# Side-chain swaps in a minibinder against a Pedobacter DUF2442 protein

The target is a DUF2442 domain-containing protein from Pedobacter.

Target sequence: MDVETNAMEPFEITVLTGGREEQLVVLVDPNDSKYQVFEEQSFLGKIWADIDEVGIIWSSADLIAPELVQQIGEQIEIYDQ

Starting binder sequence: SLQEEMDREMLEIMRGQIREQGAEQLKALERLPDEGAAADLRRKVADVLREADEAEDLEEIQEPFQRILRTLLQLRRAFKEAAAQ

Modelled complex:
């Protein structure tokens, strides 16, 4: 394996949508430090942890349901542990 | 070569991201007591910033880049715990 490749390799998380478990793939974009999220190779959008006046929240600029954004962020936090 | 120029540009992009993230995290840490987990995080962020400044290629910048993302999530946990009090 080339040690000069991006150390942030894609990883998989599990979320619940409509009571059904779905597998998503997450890949960090080194250009802006945001998480790219894919469902079966379809790009769903980017999410990121954002620092605001009440603390740190999960944000997205794409059309991802707010509850799903929070769920994805939570699973990223669990993976990182 | 073109590849070497591209690698150098990516190194500086990643270093810039780490610097920006680190600065924001240190500022946010001022909102937490300078003790315990927050003090540990402040030291970790300072270490990451130093390592990023010292990195000379894409291989060396990878670890600091991963760590600054990790410290952000740890900071988020610290804020959630403080809010629960």
């Amino acid at each position: 394996m080339d040690v000069e490749t991006n150390a942030m390799e894609p990883f998989e998380i599990t979320v619940l949508t409509g009571g059904r478990e779905e597998q998503l793939v997450v890949l960090v974009d080194p250009n802006d430090s945001k998480y790219q999220v894919f469902e079966e190779q379809s790009f769903l959008g980017k999410i990121w942890a954002d620092i605001d006046e009440v603390g740190i929240i999960w944000s997205s600029a794409d059309l991802i349901a707010p509850e799903l954004v929070q769920q994805i962020g939570e699973q990223i936090e669990i993976y990182d542990q | 070569s073109l590849q070497e120029e591209m690698d150098r540009e990516m190194l500086e992009i990643m270093r810039g991201q780490i610097r920006e993230q680190g600065a924001e995290q240190l500022k946010a840490l001022e909102r937490l007591p300078d003790e315990g987990a927050a003090a540990d995080l402040r030291r970790k962020v300072a270490d990451v910033l130093r390592e990023a400044d010292e990195a000379e290629d894409l291989e060396e910048i990878q670890e600091p880049f991963q760590r600054i993302l990790r410290t952000l999530l740890q900071l988020r946990r610290a804020f959630k715990e403080a809010a629960a009090q």

All structures and binding outcomes here are computed predictions, not experimental measurements.

## 1. Binder positions 69 and 72

Swapping leucine 69 to glutamine and leucine 72 to asparagine gives a large predicted loss against the starting design, our first baseline. From the binder's third helix, Leu69 rests on target Val28, while Leu72 meets target Ala49, Ile51 and Ile56. The variant cannot be placed reliably. Polar amides probably suit these greasy surfaces poorly, though either swap could be responsible.

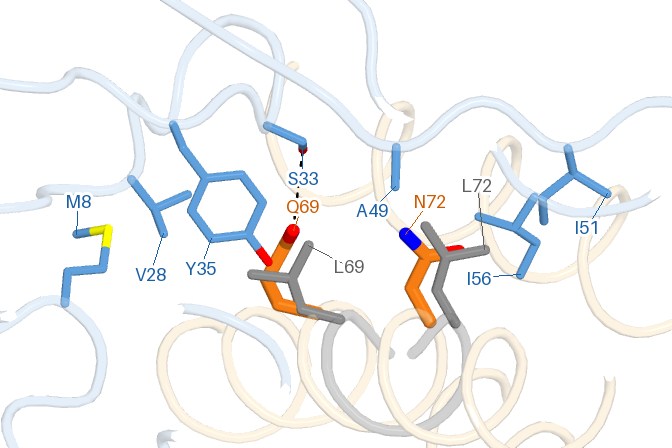
Leucine 69 to glutamine and leucine 72 to asparagine near target Val28, Ala49, Ile51 and Ile56, with old side chains gray, new ones orange and target residues blue. Dashes in these pictures mark polar contacts in a single prediction; the text follows the consensus of the predictions, so the two can differ.

## 2. Binder positions 53 and 72

With aspartate 53 to glutamate and leucine 72 to threonine, the variant is expected to be a weaker binder. Position 53, in helix 2, makes no lasting contact with either side chain. Thr72 loses target Ile51 and only grazes target Ala49 and Ile56, so its shorter reach is the likelier cause.

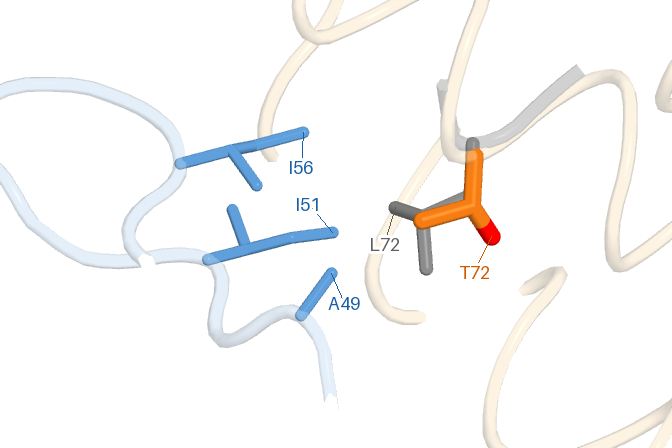
Leucine 72 to threonine beside target Ala49, Ile51 and Ile56.

## 3. Binder positions 13 and 31

Changing isoleucine 13 to valine and arginine 31 to leucine is computed to be strongly unfavorable, and no dependable complex emerges. In helix 1 of the baseline, Ile13 lies against target Asn31, and Arg31 hydrogen-bonds to the backbone of target Asp52 and Glu53. Leucine's side chain cannot donate such bonds, though the shortened Val13 may also contribute.

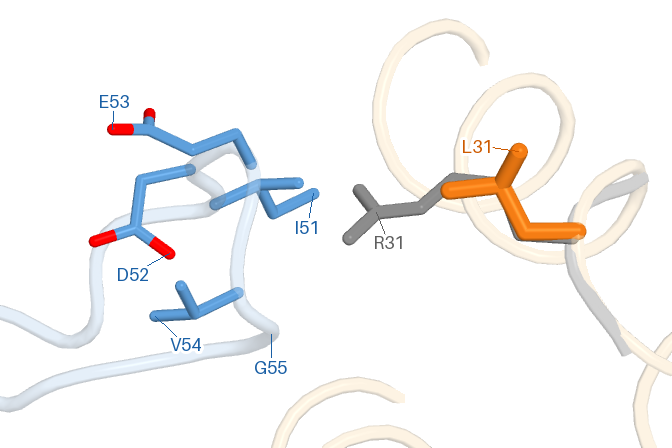
Arginine 31 to leucine, overlaid on the baseline pose, near target Asp52 and Glu53.

## 4. Binder position 12

Glutamate 12 to leucine makes the design more likely to bind, by the model, and this variant becomes the baseline. Neither side chain at this helix 1 site engages the target, and binder Phe79 even loses contact with target Gly55, so contacts do not explain the gain. Removing a negative charge might help against so acidic a target.

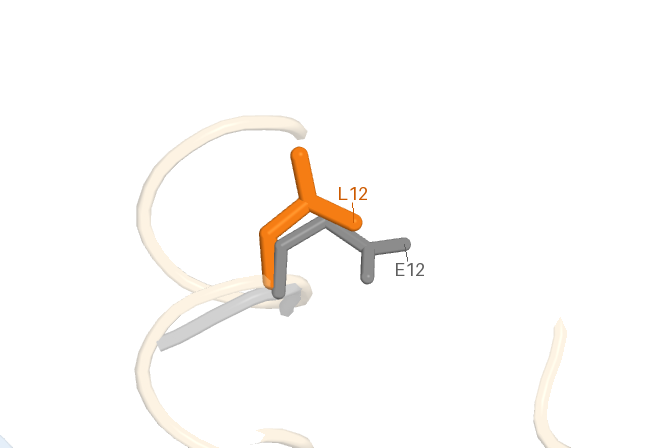
Glutamate 12 to leucine, with no target residue near enough to draw.

## 5. Binder position 59

Glutamate 59 to proline brings a predicted loss. Neither residue holds a contact with the target. Proline lacks a backbone amide hydrogen and restricts the chain, so it may disturb helix 3, which carries much of the interface.

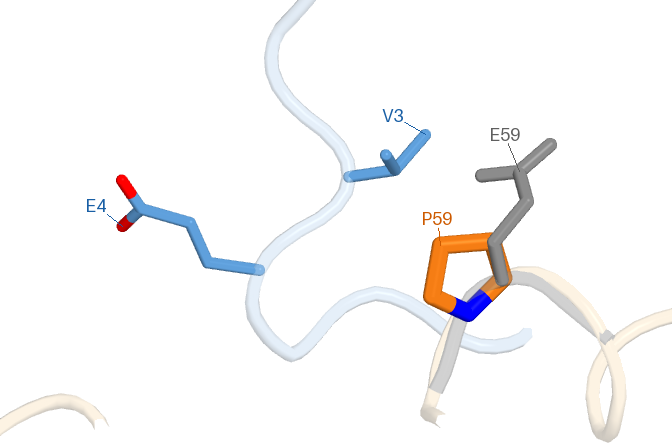
Glutamate 59 to proline near target Val3 and Glu4.

## 6. Binder position 65

The swap of phenylalanine 65 to leucine is expected to give a much weaker binder. Phe65, on helix 3, spreads across target Ala7, Val28, Pro30 and Ser33, whereas the variant has no trustworthy docked position. Leucine is still hydrophobic, which suggests that the ring's size and flat shape matter.

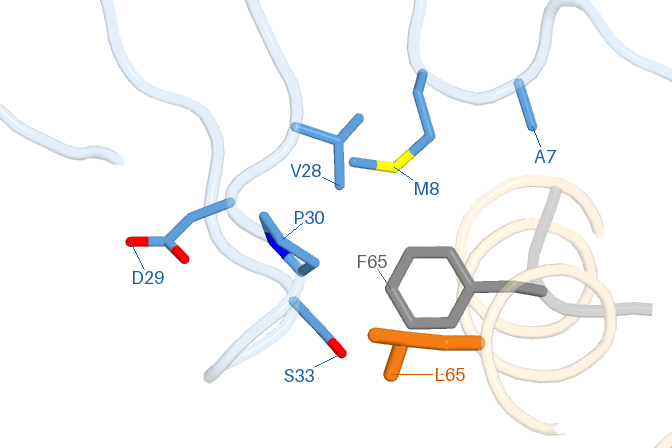
Phenylalanine 65 to leucine among target Ala7, Val28, Pro30 and Ser33.

## 7. Binder positions 62 and 76

Together, glutamine 62 to glutamate and arginine 76 to glutamine leave the design far less likely to bind, by the model, with its placement uncertain. Both sit in helix 3. Gln62 hydrogen-bonds to the backbone of target Ala7, while Arg76 bonds to the backbone of target Ile56 and forms a salt bridge with target Glu77. The swaps remove a donor at 62 and a positive charge at 76, and either could account for the result.

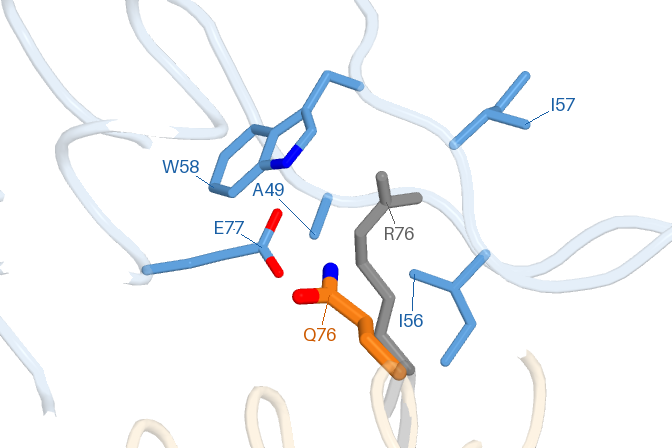
Arginine 76 to glutamine, overlaid on the baseline pose, near target Ile56 and Glu77.

## 8. Binder position 69

Leucine 69 to valine produces a large predicted loss. Leu69 leans on target Val28, and with valine the model finds no convincing arrangement. This single swap shows that hydrophobicity is not enough here. Valine may fall short of the target, and its beta branch is also less comfortable in a helix.

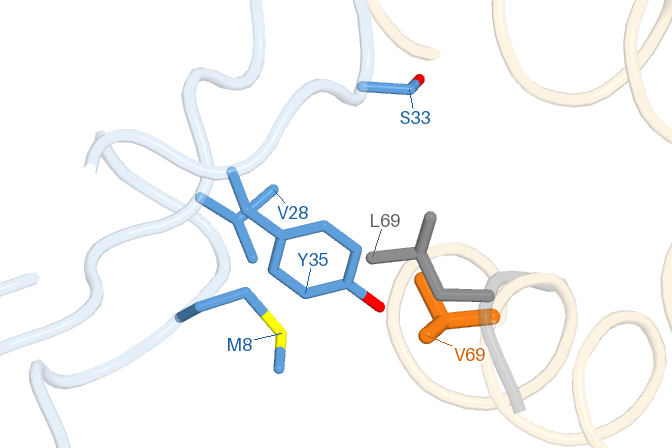
Leucine 69 to valine, overlaid on the baseline pose, near target Met8, Val28, Ser33 and Tyr35.

## 9. Binder position 58

For leucine 58 to asparagine, predicted binding is essentially unchanged, and the baseline stays. This helix 3 residue gives up its contact with target Thr5, while binder Phe79 regains target Gly55. The Thr5 contact appears dispensable.

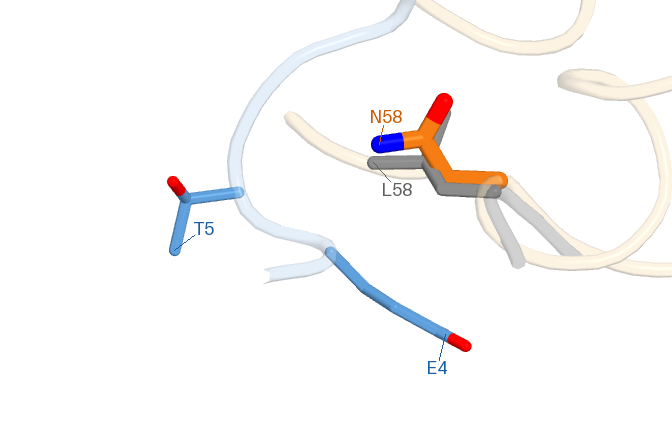
Leucine 58 to asparagine near target Glu4 and Thr5.

## 10. Binder positions 35 and 66

Combining glutamate 35 to proline with glutamine 66 to methionine yields a predicted gain, and both swaps join Leu12 in the baseline. Position 35, in helix 2, stays clear of the target. In helix 3, Gln66 bonds to the backbone of target Ala7 and touches target Met8, but Met66 keeps neither contact. Farther along, binder Phe79 meets target Gly55 again and binder Lys80 gains a salt bridge to target Glu77. The benefit may be indirect, and neither swap can be credited alone.

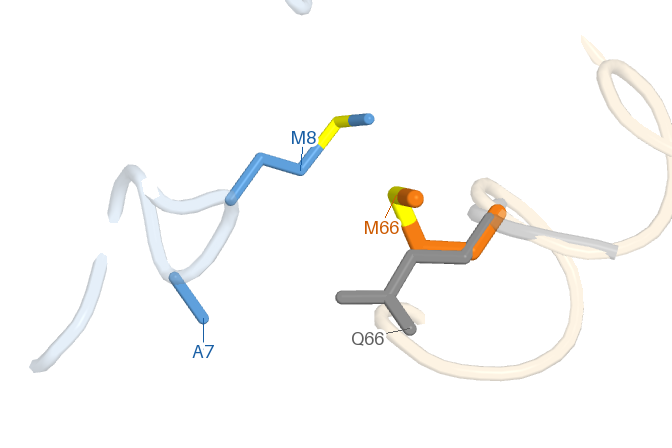
Glutamine 66 to methionine beside target Ala7 and Met8.

## 11. Binder position 60

Glutamate 60 to glutamine leaves the design about as likely to bind, by the model, and is not kept. This helix 3 position has no persistent target partner before or after. Evidently, removing a negative charge does not help everywhere.

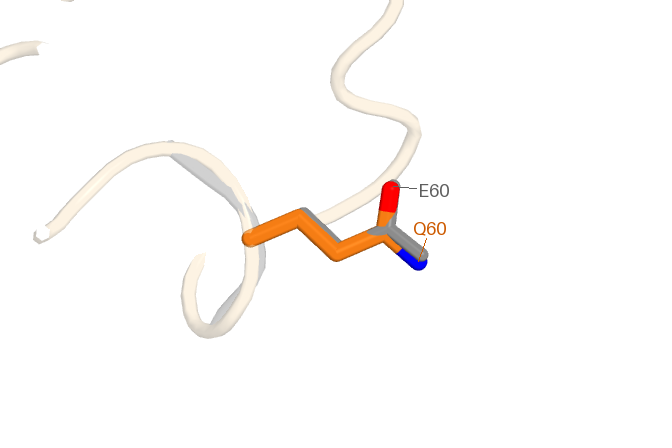
Glutamate 60 to glutamine, with no target residue in drawing range.

## 12. Binder position 24

Replacing glutamate 24 to isoleucine is computed to be unfavorable. Both side chains merely brush target Ile51 from helix 1, but the contacts of helix 3 shift. Binder Leu75 picks up target Ile51 and binder Arg76 picks up target Trp58, while binder Leu72 and Leu75 lose target Ile56, and binder Phe79 loses target Gly55. The looser hold around Ile56 may explain the outcome.

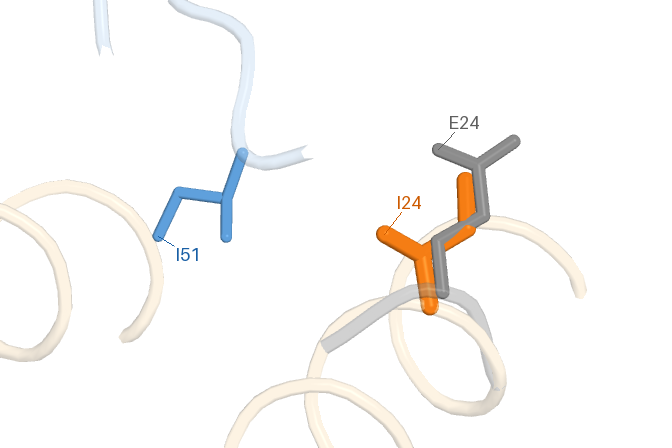
Glutamate 24 to isoleucine next to target Ile51.

## 13. Binder positions 24 and 79

The variant with glutamate 24 to alanine and phenylalanine 79 to glutamine is expected to be a far weaker binder, and its docking is unresolved. Glu24 only skims target Ile51, whereas Phe79, on helix 3, covers target Gly55 and Ile56. Losing the ring is a plausible cause, since glycine leaves backbone exposed for a flat group to lie against. Position 24 has already proved sensitive, however, so Ala24 may share responsibility.

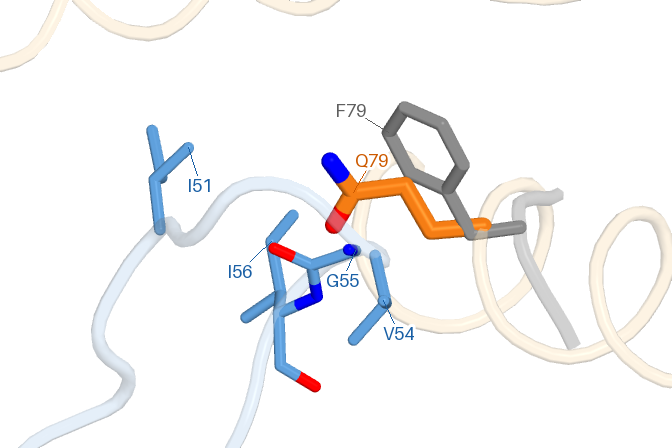
Phenylalanine 79 to glutamine, overlaid on the baseline pose, near target Gly55 and Ile56.

## 14. Binder positions 11 and 73

A large predicted loss follows from leucine 11 to phenylalanine with leucine 73 to phenylalanine. Position 11, in helix 1, remains off the interface. On helix 3, Phe73 keeps leucine's contacts with target Trp58, Glu77 and Asp80, and adds target Tyr35 and Ile76. Yet binder Arg31 loses its bond to the target Glu53 backbone, binder Leu69 leaves target Val28, and binder Lys80 parts from target Glu77. The larger ring may push the helices out of place, though an effect of Phe11 cannot be excluded.

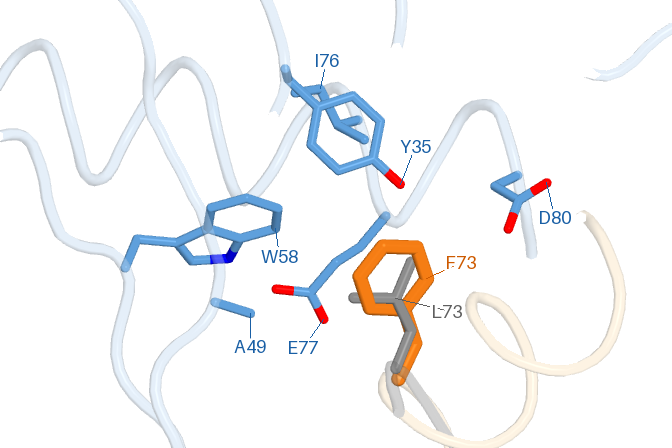
Leucine 73 to phenylalanine among target Tyr35, Trp58, Ile76, Glu77 and Asp80.

## 15. Binder positions 14 and 69

Methionine 14 to alanine, paired with leucine 69 to methionine, is computed to be highly unfavorable. The baseline sets Met14, from helix 1, against target Pro30 and Leu69 against target Val28, but the variant settles into no clear binding mode. Alanine may be too short to reach, or flexible methionine may fit less snugly than leucine.

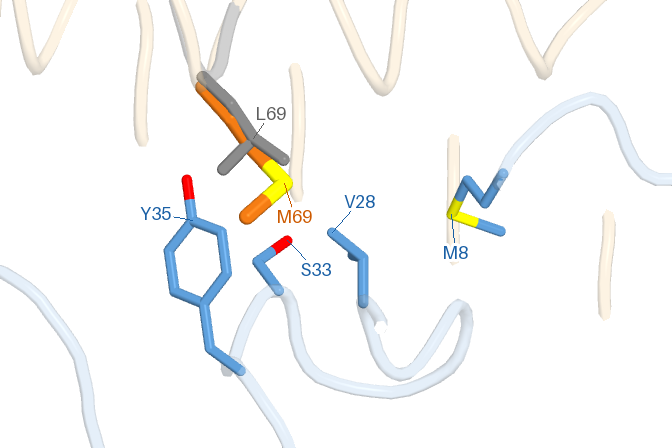
Leucine 69 to methionine near target Met8, Val28, Ser33 and Tyr35.

## 16. Binder position 65

On the current baseline, phenylalanine 65 to leucine makes binding much less likely, by the model. Phe65 now touches target Met8, Val28, Pro30 and Ser33, and leucine again leaves the complex ill-defined. Seeing this in two backgrounds strengthens the case for the ring.

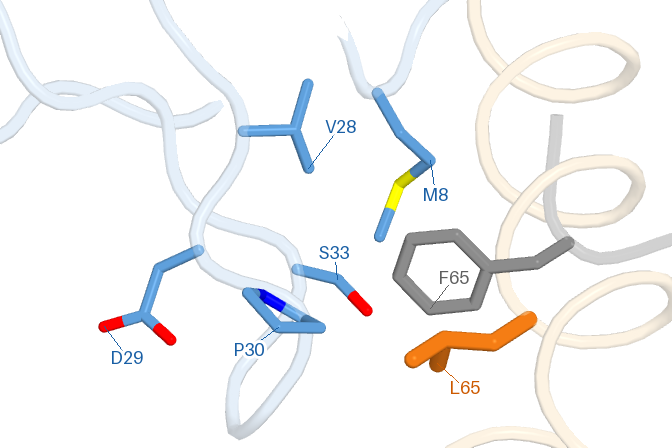
Phenylalanine 65 to leucine among target Met8, Val28, Pro30 and Ser33.

## 17. Binder position 25

Glutamine 25 to isoleucine is computed to be roughly neutral, so the baseline stands. Either side chain makes only glancing contact with target Ile51 from helix 1, probably too little for added hydrophobicity to matter.

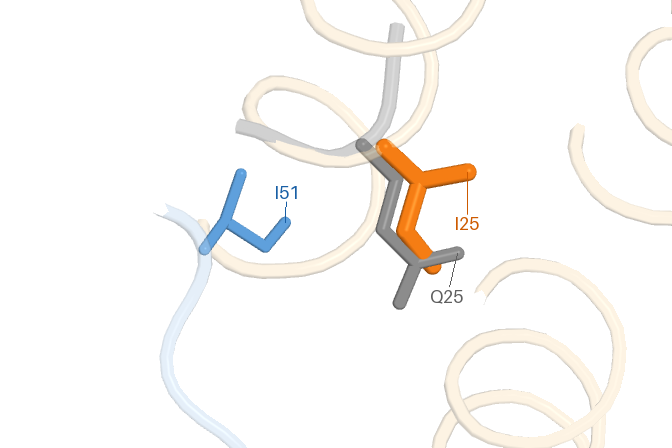
Glutamine 25 to isoleucine next to target Ile51.

## 18. Binder positions 14 and 62

With methionine 14 to leucine and glutamine 62 to methionine, the predicted loss is large, and the model cannot position the binder with any certainty. Leucine may not reproduce the fit of Met14 on target Pro30, and methionine cannot supply the hydrogen bond from Gln62 to the target Ala7 backbone. Neither position is tested alone, so their contributions remain entangled.

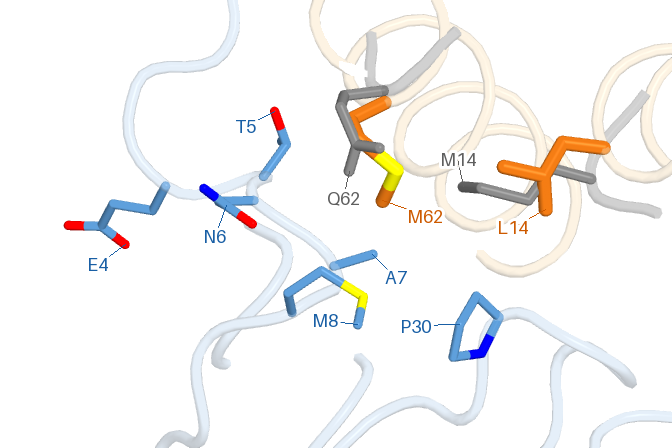
Glutamine 62 to methionine and methionine 14 to leucine near target Ala7, Met8 and Pro30.

## What the predictions favor for this target

The best design is variant 10, which carries glutamate 12 to leucine, glutamate 35 to proline and glutamine 66 to methionine. It has a confidently modelled interface and is expected to be a much stronger binder than the starting design, although none of the new side chains holds a target contact.

Final binder sequence: SLQEEMDREMLLIMRGQIREQGAEQLKALERLPDPGAAADLRRKVADVLREADEAEDLEEIQEPFMRILRTLLQLRRAFKEAAAQ

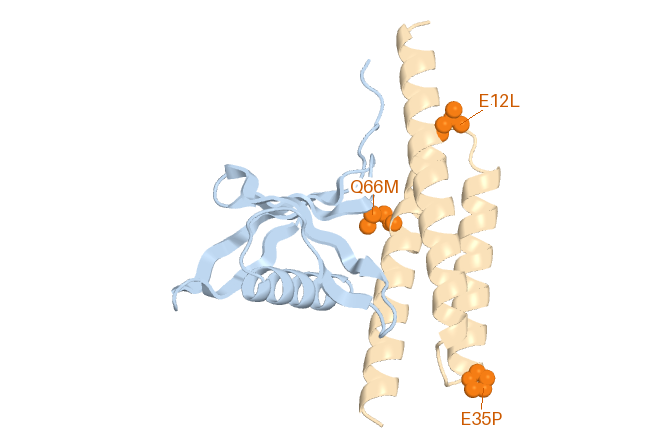
The whole final complex, with the target pale blue, the binder pale orange and the side chains changed from the start as orange spheres.

The predictions favor a closely fitted hydrophobic face on binder helix 3. The clearest requirements, from single swaps, are the ring of Phe65 over target Val28 and Pro30, and Leu69 against target Val28. Paired swaps also support leucine at 72 for target Ala49, Ile51 and Ile56, leucine at 73 for target Trp58, a ring at 79 over target Gly55, and methionine at binder position 14 for target Pro30.

Around that face, the model favors hydrogen-bond donors and positive charges. Binder Arg31, Gln62 and Arg76 reach the target backbone, though each is only swapped alongside another residue. Binder Gln17 bonds to target Asn31 and Ser33, and binder Arg70 and Lys80 pair with target Asp80 and Glu77 respectively, but these three are untested.

The predictions argue against smaller or polar side chains on the hydrophobic face, extra bulk at 73, isoleucine at 24 and proline at 59. Binder positions 25, 58 and 60 tolerate the swaps tried, and the predicted gains come from changes that leave the central contacts intact.